Designing an antibody Fv against a HypC/HybG/HupF family chaperone

How can an antibody hold a surface where oily side chains lie among charged ones? The target, a HypC/HybG/HupF family hydrogenase formation chaperone from Alphaproteobacteria, presents its N-terminal segment, parts of its strands and a helical stretch that mixes phenylalanines with acidic residues. Covering nonpolar groups releases water, but burying a charge without a partner is costly. All structures and binding effects here come from computation, not measurement.

Target sequence: MCIAVPAEVVSSDGMTALVDVYGDRFRVDLTMMSEQVAPGDFLAVQARRFAVTKIAREEAEAARAFFEDIFPELAARVRGAGIEPAP

Starting Fv: VH: QVQLVQSGAEVKKPGSSVKVSCKTSGGSISDYHYNWVRQAPGQGPEWMGRVFPKDGKTNYAQKFQGRITITADKSTSTAYMELSSLTSEDTAIYYCARSDDIDLAIIFAYWGQGTLVTVSS VL: QSVLTQPPSASGTPGQRVTISCSGSSSNTYLFIVNWYQHLPGTAPKLLMSSDGDRASGVPARFSGSKSGTSASLAISGLRSEDEADYYCASVDYRLRAWVFGGGTKLTVL

The two are predicted to dock like this:
């Protein structure tokens, strides 16, 4: 997994966060982070496992727009996974 | 064994256009992205754009939008890059490069030998 | 000026370990992988490292790569005269909507 896509924080317990990437939700490890995260924050996530840093919302949206422009087949594959939002 | 063979060096006048070719040895080019990268003297490499030959879709760096055209001819397994309205700042070695990892079109695994384009008055 | 920052030169003697740095920003190396290319004068550039540390096929194990934050590093242990080349880091940048490269590091083996 060589491309990071910004992930939106849905919830956090301080050690992990549930994040959302195009409706695909998974848990990530926060132990590499130097700051706290909150719902609505965007994170750089590696290997779908490790959060690295926060990204401002406008930056996350720009990065996602670039990702859809340059890697449209991968973005469509993620959206087509049909993963429902966590409650 | 993948090889990308580019057309020969060109000397151009300001205001003209150049079209550089990049021929892939062997089979079909349809499933790979073909990128164009240039390197001016004393500068780092600069990505210009790419084409996906299967459907002809292109992406261009904003700096070149409006004066670059990248195409592919599947029947000859050749990609082309045309740059118009040349200035002396376009003097560089132009490389083609293939991305052959579908998930990670970021990686340029194979490169052509380069084509020197000199723009002088 | 190059988007990614590399030292313009590096040197070492045979057998030494040399490290080449690559500094990016939040819009490129923070989010996206860093690749390394080796360029020997008169030849096509060649993929050396992908995915921050994965060696390309045929690249000796003495080449390694890593990334921390916005900075990436290429290390060459057991330096050999054949390693004398130009080395470039590369990534993508979402603000520029482009691939971006370092200015290159000329490695001299003394």
């Amino acid at each position: 997994m060589c491309i990071a896509v910004p992930a939106e924080v849905v919830s956090s317990d301080g050690m992990t966060a549930l994040v959302d990437v195009y409706g695909d939700r998974f848990r990530v490890d926060l132990t590499m982070m130097s700051e706290q995260v909150a719902p609505g924050d965007f994170l750089a996530v590696q290997a779908r496992r490790f959060a690295v840093t926060k990204i401002a919302r406008e930056e996350a949206e720009a990065a996602r727009a670039f990702f859809e422009d340059i890697f449209p087949e991968l973005a469509a594959r993620v959206r087509g996974a049909g993963i429902e939002p966590a409650p | 064994q993948v090889q990308l063979v580019q057309s020969g060096a060109e000397v151009k006048k300001p205001g003209s256009s150049v079209k550089v070719s990049c021929k892939t040895s062997g089979g079909s080019i349809s499933d790979y992205h073909y990128n164009w990268v240039r390197q001016a003297p004393g500068q780092g490499p600069e990505w210009m754009g790419r084409v996906f030959p299967k459907d002809g879709k292109t992406n261009y760096a904003q700096k070149f939008q409006g004066r670059i055209t990248i195409t592919a001819d599947k029947s000859t397994s050749t990609a082309y890059m045309e740059l118009s309205s040349l200035t002396s700042e376009d003097t560089a070695i132009y490389y083609c490069a293939r991305s052959d990892d579908i998930d990670l079109a970021i990686i340029f695994a194979y490169w052509g030998q380069g084509t020197l384009v000199t723009v002088s008055s | 000026q190059s988007v990614l920052t590399q030292p313009p030169s590096a040197s070492g003697t045979p057998g030494q370990r040399v490290t080449i740095s690559c500094s990016g920003s939040s819009s490129n190396t923070y989010l996206f992988i860093v690749n390394w290319y080796q360029h020997l004068p008169g030849t096509a550039p060649k993929l050396l490292m992908s995915s921050d540390g994965d060696r390309a096929s045929g690249v000796p194990a003495r080449f390694s790569g890593s990334k921390s934050g916005t900075s990436a590093s290429l290390a060459i242990s057991g330096l050999r005269s054949e390693d004398e080349a130009d080395y470039y880091c590369a990534s993508v940048d979402y603000r520029l909507r482009a691939w971006v490269f370092g200015g290159g590091t000329k490695l001299t083996v003394l």

Numbering is sequential along each chain. Binder residues are labelled VH or VL, and unlabelled residues belong to the target. Each design is built from, and compared with, the best so far, called the parent sequence.

Q: Is the combination of VL Leu31Phe, VL Tyr94Phe and VL Arg97His affinity-enhancing, affinity-reducing or affinity-neutral?

A: Affinity-enhancing, as predicted, so it becomes the parent sequence. In CDR-L1, VL Phe31 keeps the leucine's contacts with Ala44 and Ile55, trades Pro6 for Ala4, and adds a backbone-to-backbone hydrogen bond with Ala4. In CDR-L3, VL Phe94 gives up a hydrogen bond to Glu59 but still covers Glu59, Ala62, Ala63 and Phe66. VL His97 replaces a salt bridge to Asp69 with a hydrogen bond and touches Ile70 as well as Phe66. Rings may suit these largely nonpolar patches, though no single change can be credited.

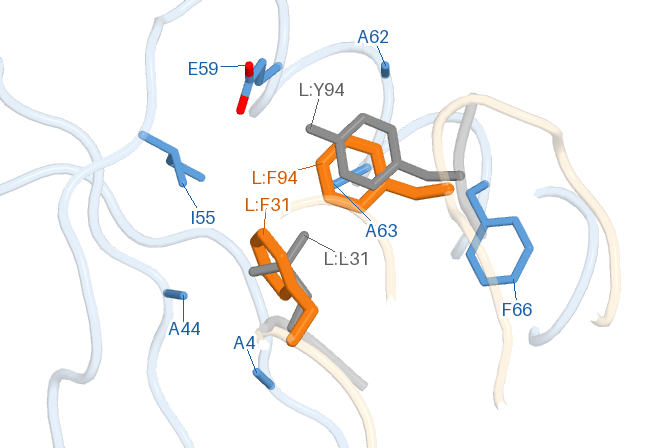
VL Leu31Phe and VL Tyr94Phe, with old side chains gray, new ones orange, and target residues including Ala4, Ala44, Glu59 and Phe66 blue. Each close-up shows one of several predicted models, with close polar atoms joined by dashes; only those that persist from model to model count as bonds in the text.

Q: How does a design with VL Tyr30Arg, VL Phe94Glu and VL Arg95Leu compare with the parent sequence?

A: It is predicted to fall far short, and no reliable binding pose emerges. In the parent sequence, VL Tyr30 rests against Thr53, VL Phe94 covers the helix, and VL Arg95 forms a salt bridge with Glu59. Removing that positive charge while placing an acid near Glu59 plausibly turns attraction into repulsion.

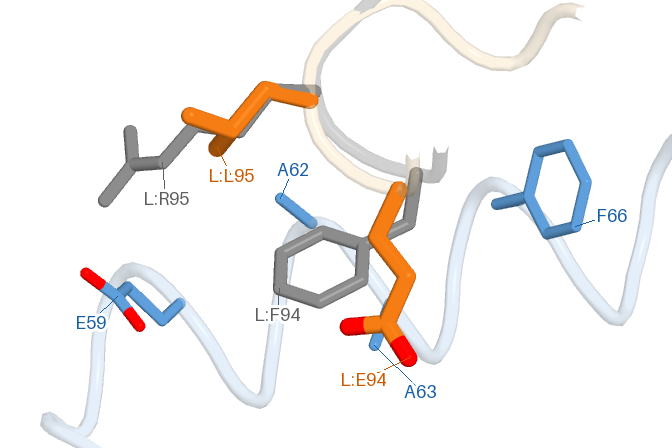
VL Phe94Glu and VL Arg95Leu laid onto the earlier pose, beside Glu59, Ala62, Ala63 and Phe66.

Q: Would VH Asp103Glu, VL Phe32Arg and VL Ser50Asn together be expected to raise or lower binding?

A: Neither; predicted binding stays about level, and the parent sequence is kept. VH position 103 in CDR-H3 and VL framework position 50 make no lasting contact before or after. In CDR-L1, VL Arg32 touches Ala4 where the phenylalanine met Ile3 and Phe66. The pose shifts, and new contacts, including VH Leu104 with Phe71 and VL Ile33 with Phe67, may offset the losses.

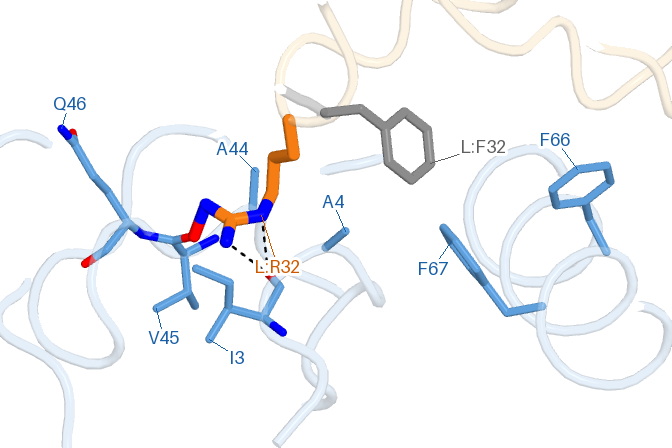
VL Phe32Arg with target residues including Ile3, Ala4, Phe66 and Phe67.

Q: In which affinity category do VH Asp100Asn, VL Ala56Pro and VL His97Lys fall together?

A: Affinity-reducing, according to the prediction. The first two positions, in CDR-H3 and CDR-L2, stay clear of the target. VL Lys97 keeps Phe66 but loses the histidine's contact with Ile70 and its hydrogen bond to Asp69. Despite a new hydrogen bond from VL Ser26 to Glu59, the result suggests that a flexible positive charge is a poor substitute for the ring.

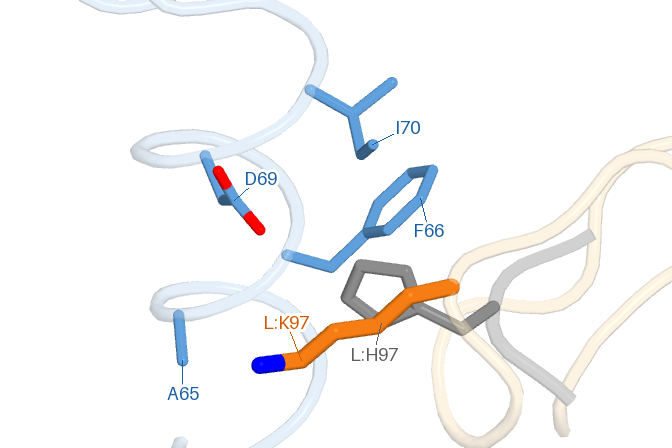
VL His97Lys with Ala65, Phe66, Asp69 and Ile70.

Q: How does the pair VL Ser26Tyr and VL His97Ile measure up?

A: It probably underperforms the parent sequence, and modelling cannot place it with confidence. VL Ser26, in CDR-L1, only grazes Glu59 beforehand. Isoleucine cannot supply the hydrogen bond that VL His97 makes to Asp69, which may matter, although the bulky tyrosine could also be responsible.

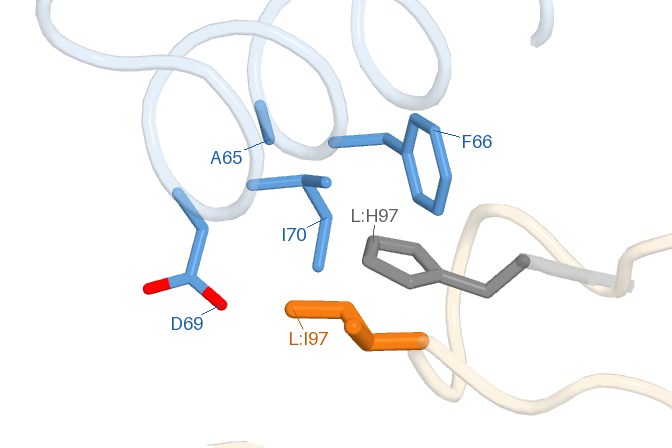
VL His97Ile with Ala65, Phe66, Asp69 and Ile70.

Q: Should binding rise or fall with VH Asn59Met, VH Leu104Met and VL Ala98Val?

A: It is predicted to fall sharply, with no dependable pose. In the parent sequence, VH Asn59 in CDR-H2 hydrogen-bonds to Asp69 and touches Ile70, VH Leu104 in CDR-H3 meets Met1, and VL Ala98 in CDR-L3 brushes Phe66. Methionine at VH 59 would deprive Asp69 of a polar partner, one possible cause among these changes.

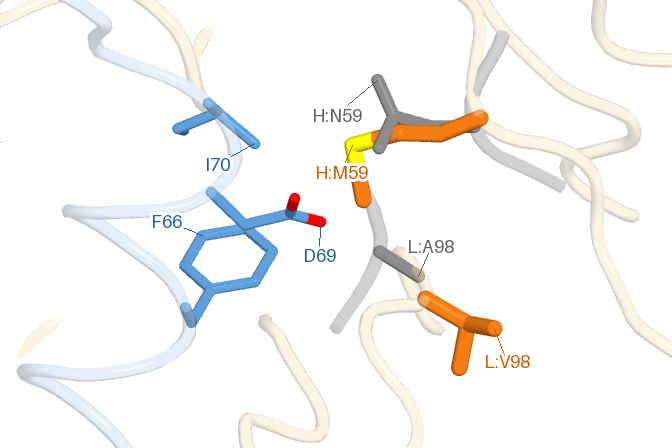
VH Asn59Met and VL Ala98Val near Phe66, Asp69 and Ile70.

Q: How would you categorise VH Asn59His with VH Ala105Asn?

A: Affinity-neutral in the model, so neither is carried forward. VH His59 preserves the asparagine's contacts and adds a hydrogen bond to the backbone of Asp69, while VH Lys57 loses its own bond to that backbone. In CDR-H3, VH Asn105 gives up the alanine's marginal contact with Phe71. Histidine appears able to fill the asparagine's polar role.

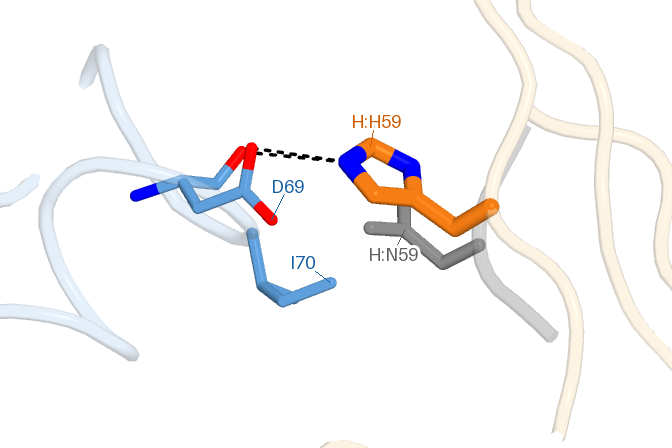
VH Asn59His with Asp69 and Ile70.

Q: How do VH His33Tyr and VH Ala105Pro fare against the parent sequence?

A: The pair probably outperforms it in predicted binding and becomes the new parent sequence. In CDR-H1, VH Tyr33 just reaches Pro72, where histidine had no lasting contact. VH Pro105 settles against Phe71, which alanine only skimmed, and VH Leu104 and VL Phe32 now meet that ring too. Proline restricts the backbone and may hold CDR-H3 in a favorable shape, but the two changes are not tested separately.

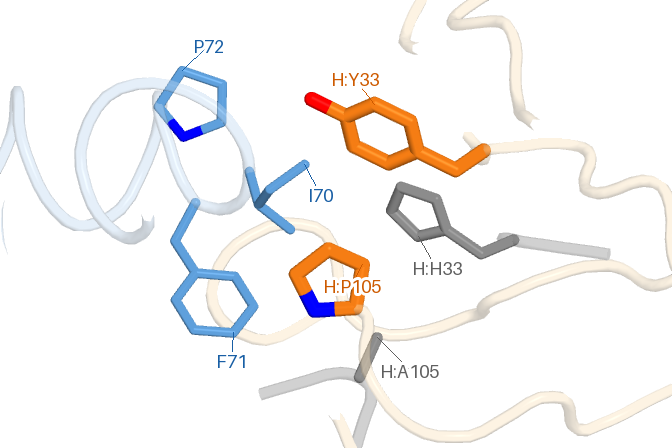
VH Ala105Pro and VH His33Tyr with Ile70, Phe71 and Pro72.

Q: Which way is binding expected to move with VH Arg50Lys, VH Leu104Ile and VL Phe94Leu?

A: Down, most likely. In CDR-H2, VH Lys50 retains the arginine's contact with Ile70 and its bond to that backbone. However, VH Ile104 loses the leucine's hold on Met1, Ile3 and Phe71, and VL Leu94 no longer reaches Glu59. Although VH Tyr33 and VH Phe52 gain contacts, shape seems to matter even among nonpolar side chains.

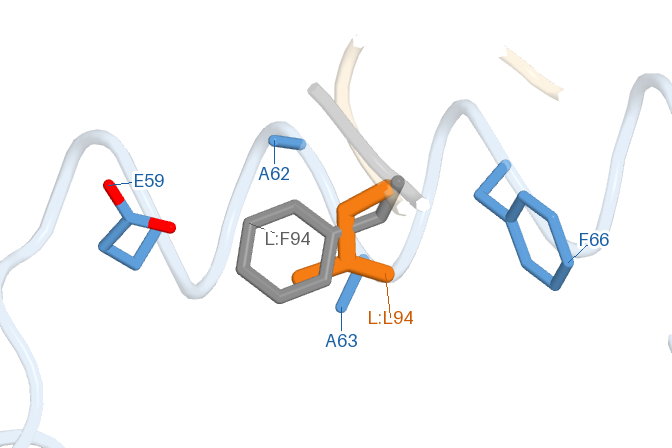
VL Phe94Leu with Glu59, Ala62, Ala63 and Phe66.

Q: Do VH Tyr33Trp, VH Leu104Arg and VL Phe32Trp enhance affinity, reduce it or leave it alone?

A: They are predicted to reduce it. VH Trp33 loses the faint contact with Pro72, and VH Arg104 leaves the nonpolar patch that leucine occupied. VL Trp32 keeps Phe66 and gains Ile3 but loses Phe67 and Phe71. Thinner coverage of Phe71 is a plausible cost.

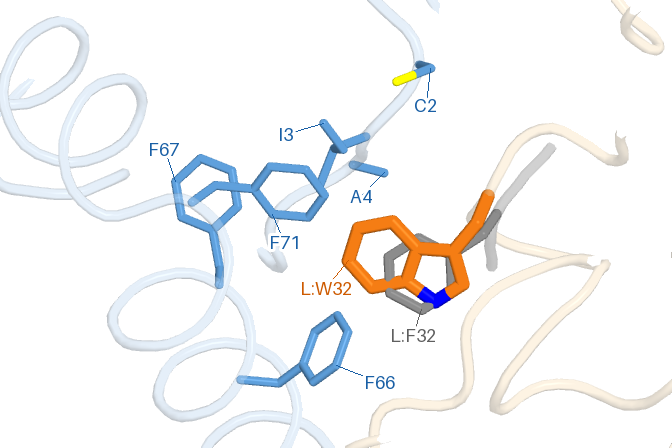
VL Phe32Trp with target residues including Ile3, Phe66, Phe67 and Phe71.

Q: Where does a design with VL Tyr30Trp and VL Ile33Leu stand against the parent sequence?

A: Ahead of it in predicted binding, so both CDR-L1 changes are carried forward. VL Trp30 spreads across Ala44, Val52 and Thr53, where tyrosine touched only Thr53. VL Leu33 meets Ile3 instead of Met1, and VH Leu104 also lets go of Met1. The broader ring plausibly covers more of the strand surface, though the gain belongs to the pair.

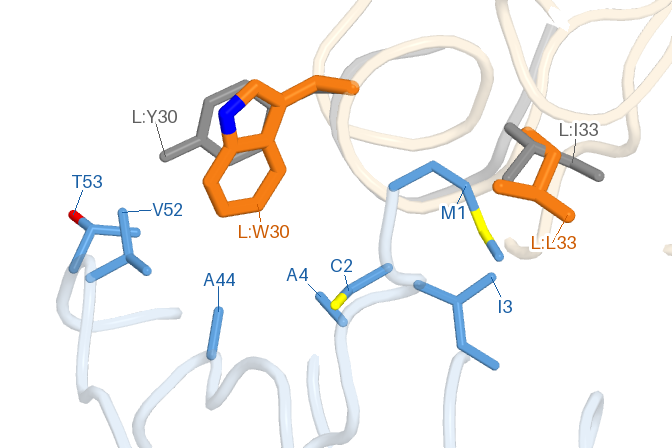
VL Tyr30Trp and VL Ile33Leu with target residues including Met1, Ile3, Ala44, Val52 and Thr53.

Q: Would VH Leu104Met, VL Phe31Glu and VL Phe94Gly be expected to strengthen or weaken binding?

A: Weaken it greatly, by prediction, and no trustworthy pose is found. In the parent sequence, VH Leu104 touches Ile3 and Phe71, while VL Phe31 now lies among Ala4, Val5, Pro6, Ala63 and Phe67. Glutamate would bring a charge into that nonpolar site, and glycine removes the VL Phe94 ring from the helix. Either could be costly.

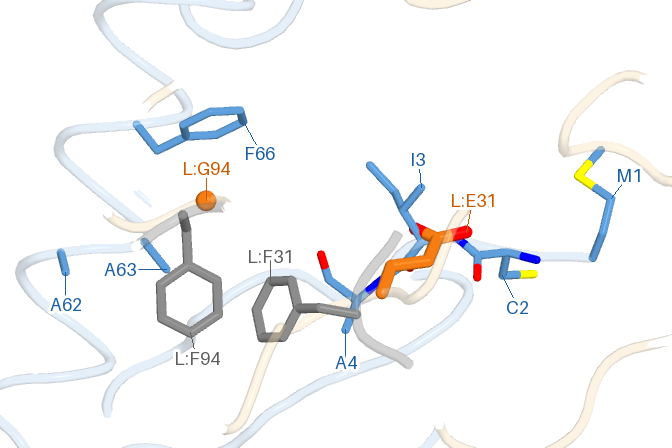
VL Phe31Glu and VL Phe94Gly laid onto the earlier pose, near target residues including Ile3, Ala4, Ala63 and Phe66.

Q: What is the affinity category for VH Leu104Tyr with VL Ser51Tyr?

A: The computed effect is affinity-reducing. VH Tyr104 keeps Ile3 and Phe71 and adds Met1, which VL Tyr51 in CDR-L2 also reaches, unlike the serine. Elsewhere, VL Phe31 loses Ala63 and its backbone bond to Ala4, and VH Ile106 loses Phe71. Extra bulk near the target's N-terminus may displace more useful contacts.

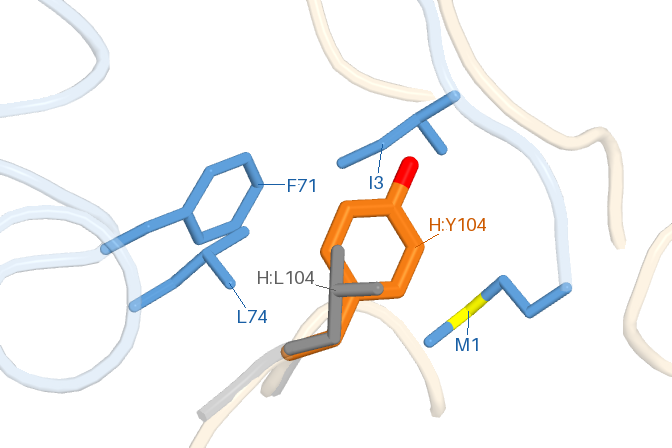
VH Leu104Tyr with Met1, Ile3, Phe71 and Leu74.

Q: How does a design carrying VH Asp103Glu, VH Ile106Pro and VL Ser51Gly perform?

A: Its predicted binding is much poorer than that of the parent sequence. VH Asp103 by now forms a salt bridge with Arg77, which glutamate fails to keep. VH Pro106 still touches Phe71, as isoleucine did, but VH Pro105 and VL Phe32 lose it. VL position 51 makes no lasting contact either way. Since VH Asp103Glu was part of an earlier neutral design, its effect may depend on context, or the adjacent prolines may distort CDR-H3.

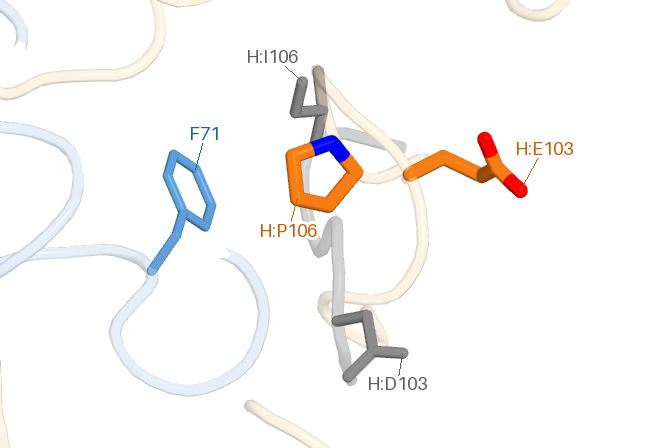
VH Asp103Glu and VH Ile106Pro near Phe71, with the old binder laid onto the new pose.

Q: Are VL Asp52Glu and VL Asp93Met likely to raise or lower binding?

A: Lower it, the model suggests. In CDR-L2, VL Glu52 loses a slight contact with Met1, while in CDR-L3, VL Met93 grazes Phe66 just as aspartate did. These local contacts explain little. The cost may be indirect: VL Trp30 gains contacts, but VL Phe31 loses Pro6 and Ala4, including the backbone bond.

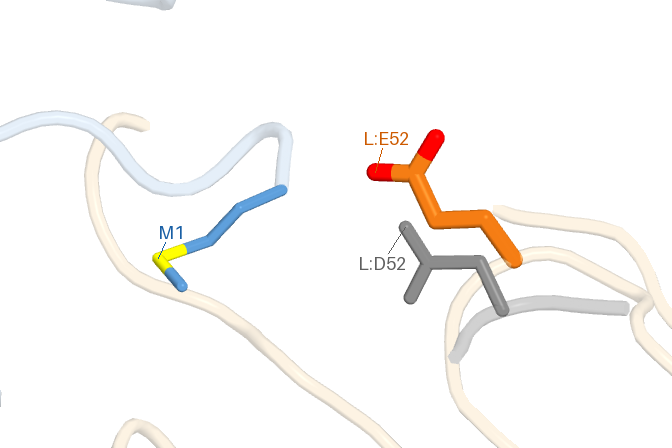
VL Asp52Glu with Met1.

Q: How should VH Leu104Thr with VL Phe32Met be categorised?

A: As strongly affinity-reducing in the prediction. The small, polar VH Thr104 loses the leucine's contacts with Ile3 and Phe71. VL Met32 keeps those residues but misses Phe66 and Phe67, and VL Phe31 loses Pro6 and Ala63. Together the changes seem to hollow out the nonpolar centre of the interface.

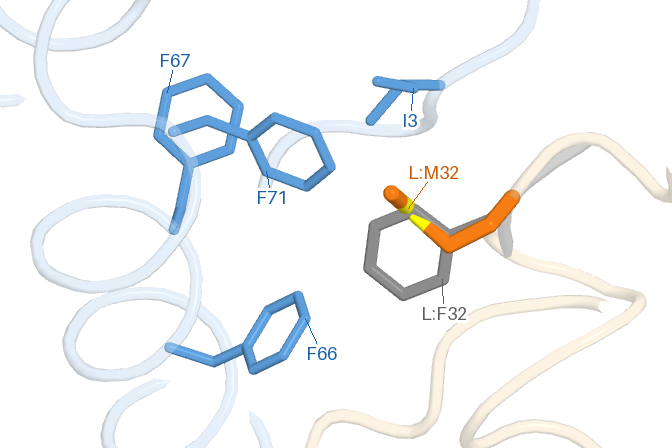
VL Phe32Met with Ile3, Phe66, Phe67 and Phe71.

Q: How do VH Leu104Ser, VL Asp52Phe and VL Val92Tyr compare with the parent sequence?

A: They are predicted to do far worse, leaving the pose unresolved. Serine is probably too small and polar to replace VH Leu104 against Ile3 and Phe71. The new rings might also crowd the interface, where VL Asp52 skims Met1 and VL Val92, in CDR-L3, sits against Phe66.

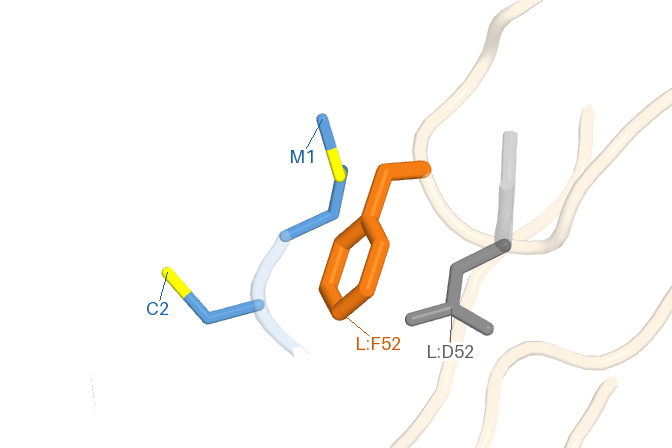
VL Asp52Phe laid onto the earlier pose, beside Met1 and Cys2.

The best design overall carries VH His33Tyr and Ala105Pro, with VL Tyr30Trp, Leu31Phe, Ile33Leu, Tyr94Phe and Arg97His. It is predicted to bind far better than the starting Fv, with moderate confidence in the modelled interface.

Final Fv: VH: QVQLVQSGAEVKKPGSSVKVSCKTSGGSISDYYYNWVRQAPGQGPEWMGRVFPKDGKTNYAQKFQGRITITADKSTSTAYMELSSLTSEDTAIYYCARSDDIDLPIIFAYWGQGTLVTVSS VL: QSVLTQPPSASGTPGQRVTISCSGSSSNTWFFLVNWYQHLPGTAPKLLMSSDGDRASGVPARFSGSKSGTSASLAISGLRSEDEADYYCASVDFRLHAWVFGGGTKLTVL

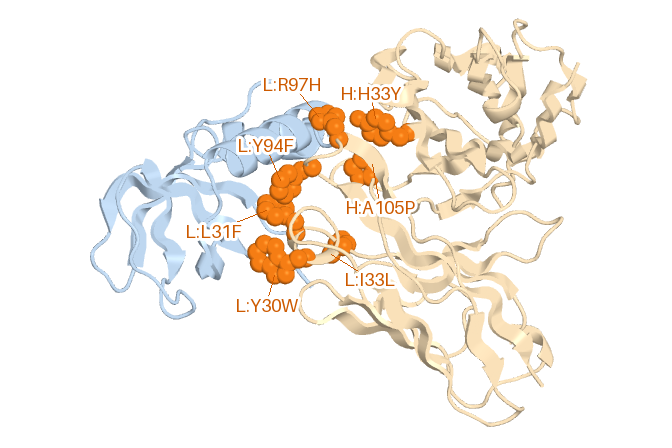
The whole final complex, with the target pale blue, the binder pale orange, and side chains that differ from the start as orange spheres.

What does this target want from a binder? Because the changes come in groups, preferences at single positions are inferences. The predictions favor close nonpolar coverage of Ile3, Phe66, Phe67 and Phe71, supplied by VL Phe31, Phe32, Leu33, Val92 and Phe94 and by VH Leu104, Pro105 and Ile106, with a broad ring at VL 30 over the strands. They favor polar partners around that core: VL Arg95 for Glu59, VL His97 and asparagine or histidine at VH 59 for Asp69, VH Arg50 for the Ile70 backbone, and VH Asp103 for Arg77.

The predictions disfavor acids at VL 31 or 94, nonpolar replacements for the partners of Glu59 and Asp69, and changes that disturb the backbone bond between VL Phe31 and Ala4. Every design that replaces VH Leu104 is predicted to bind less well, so leucine is the safest choice there.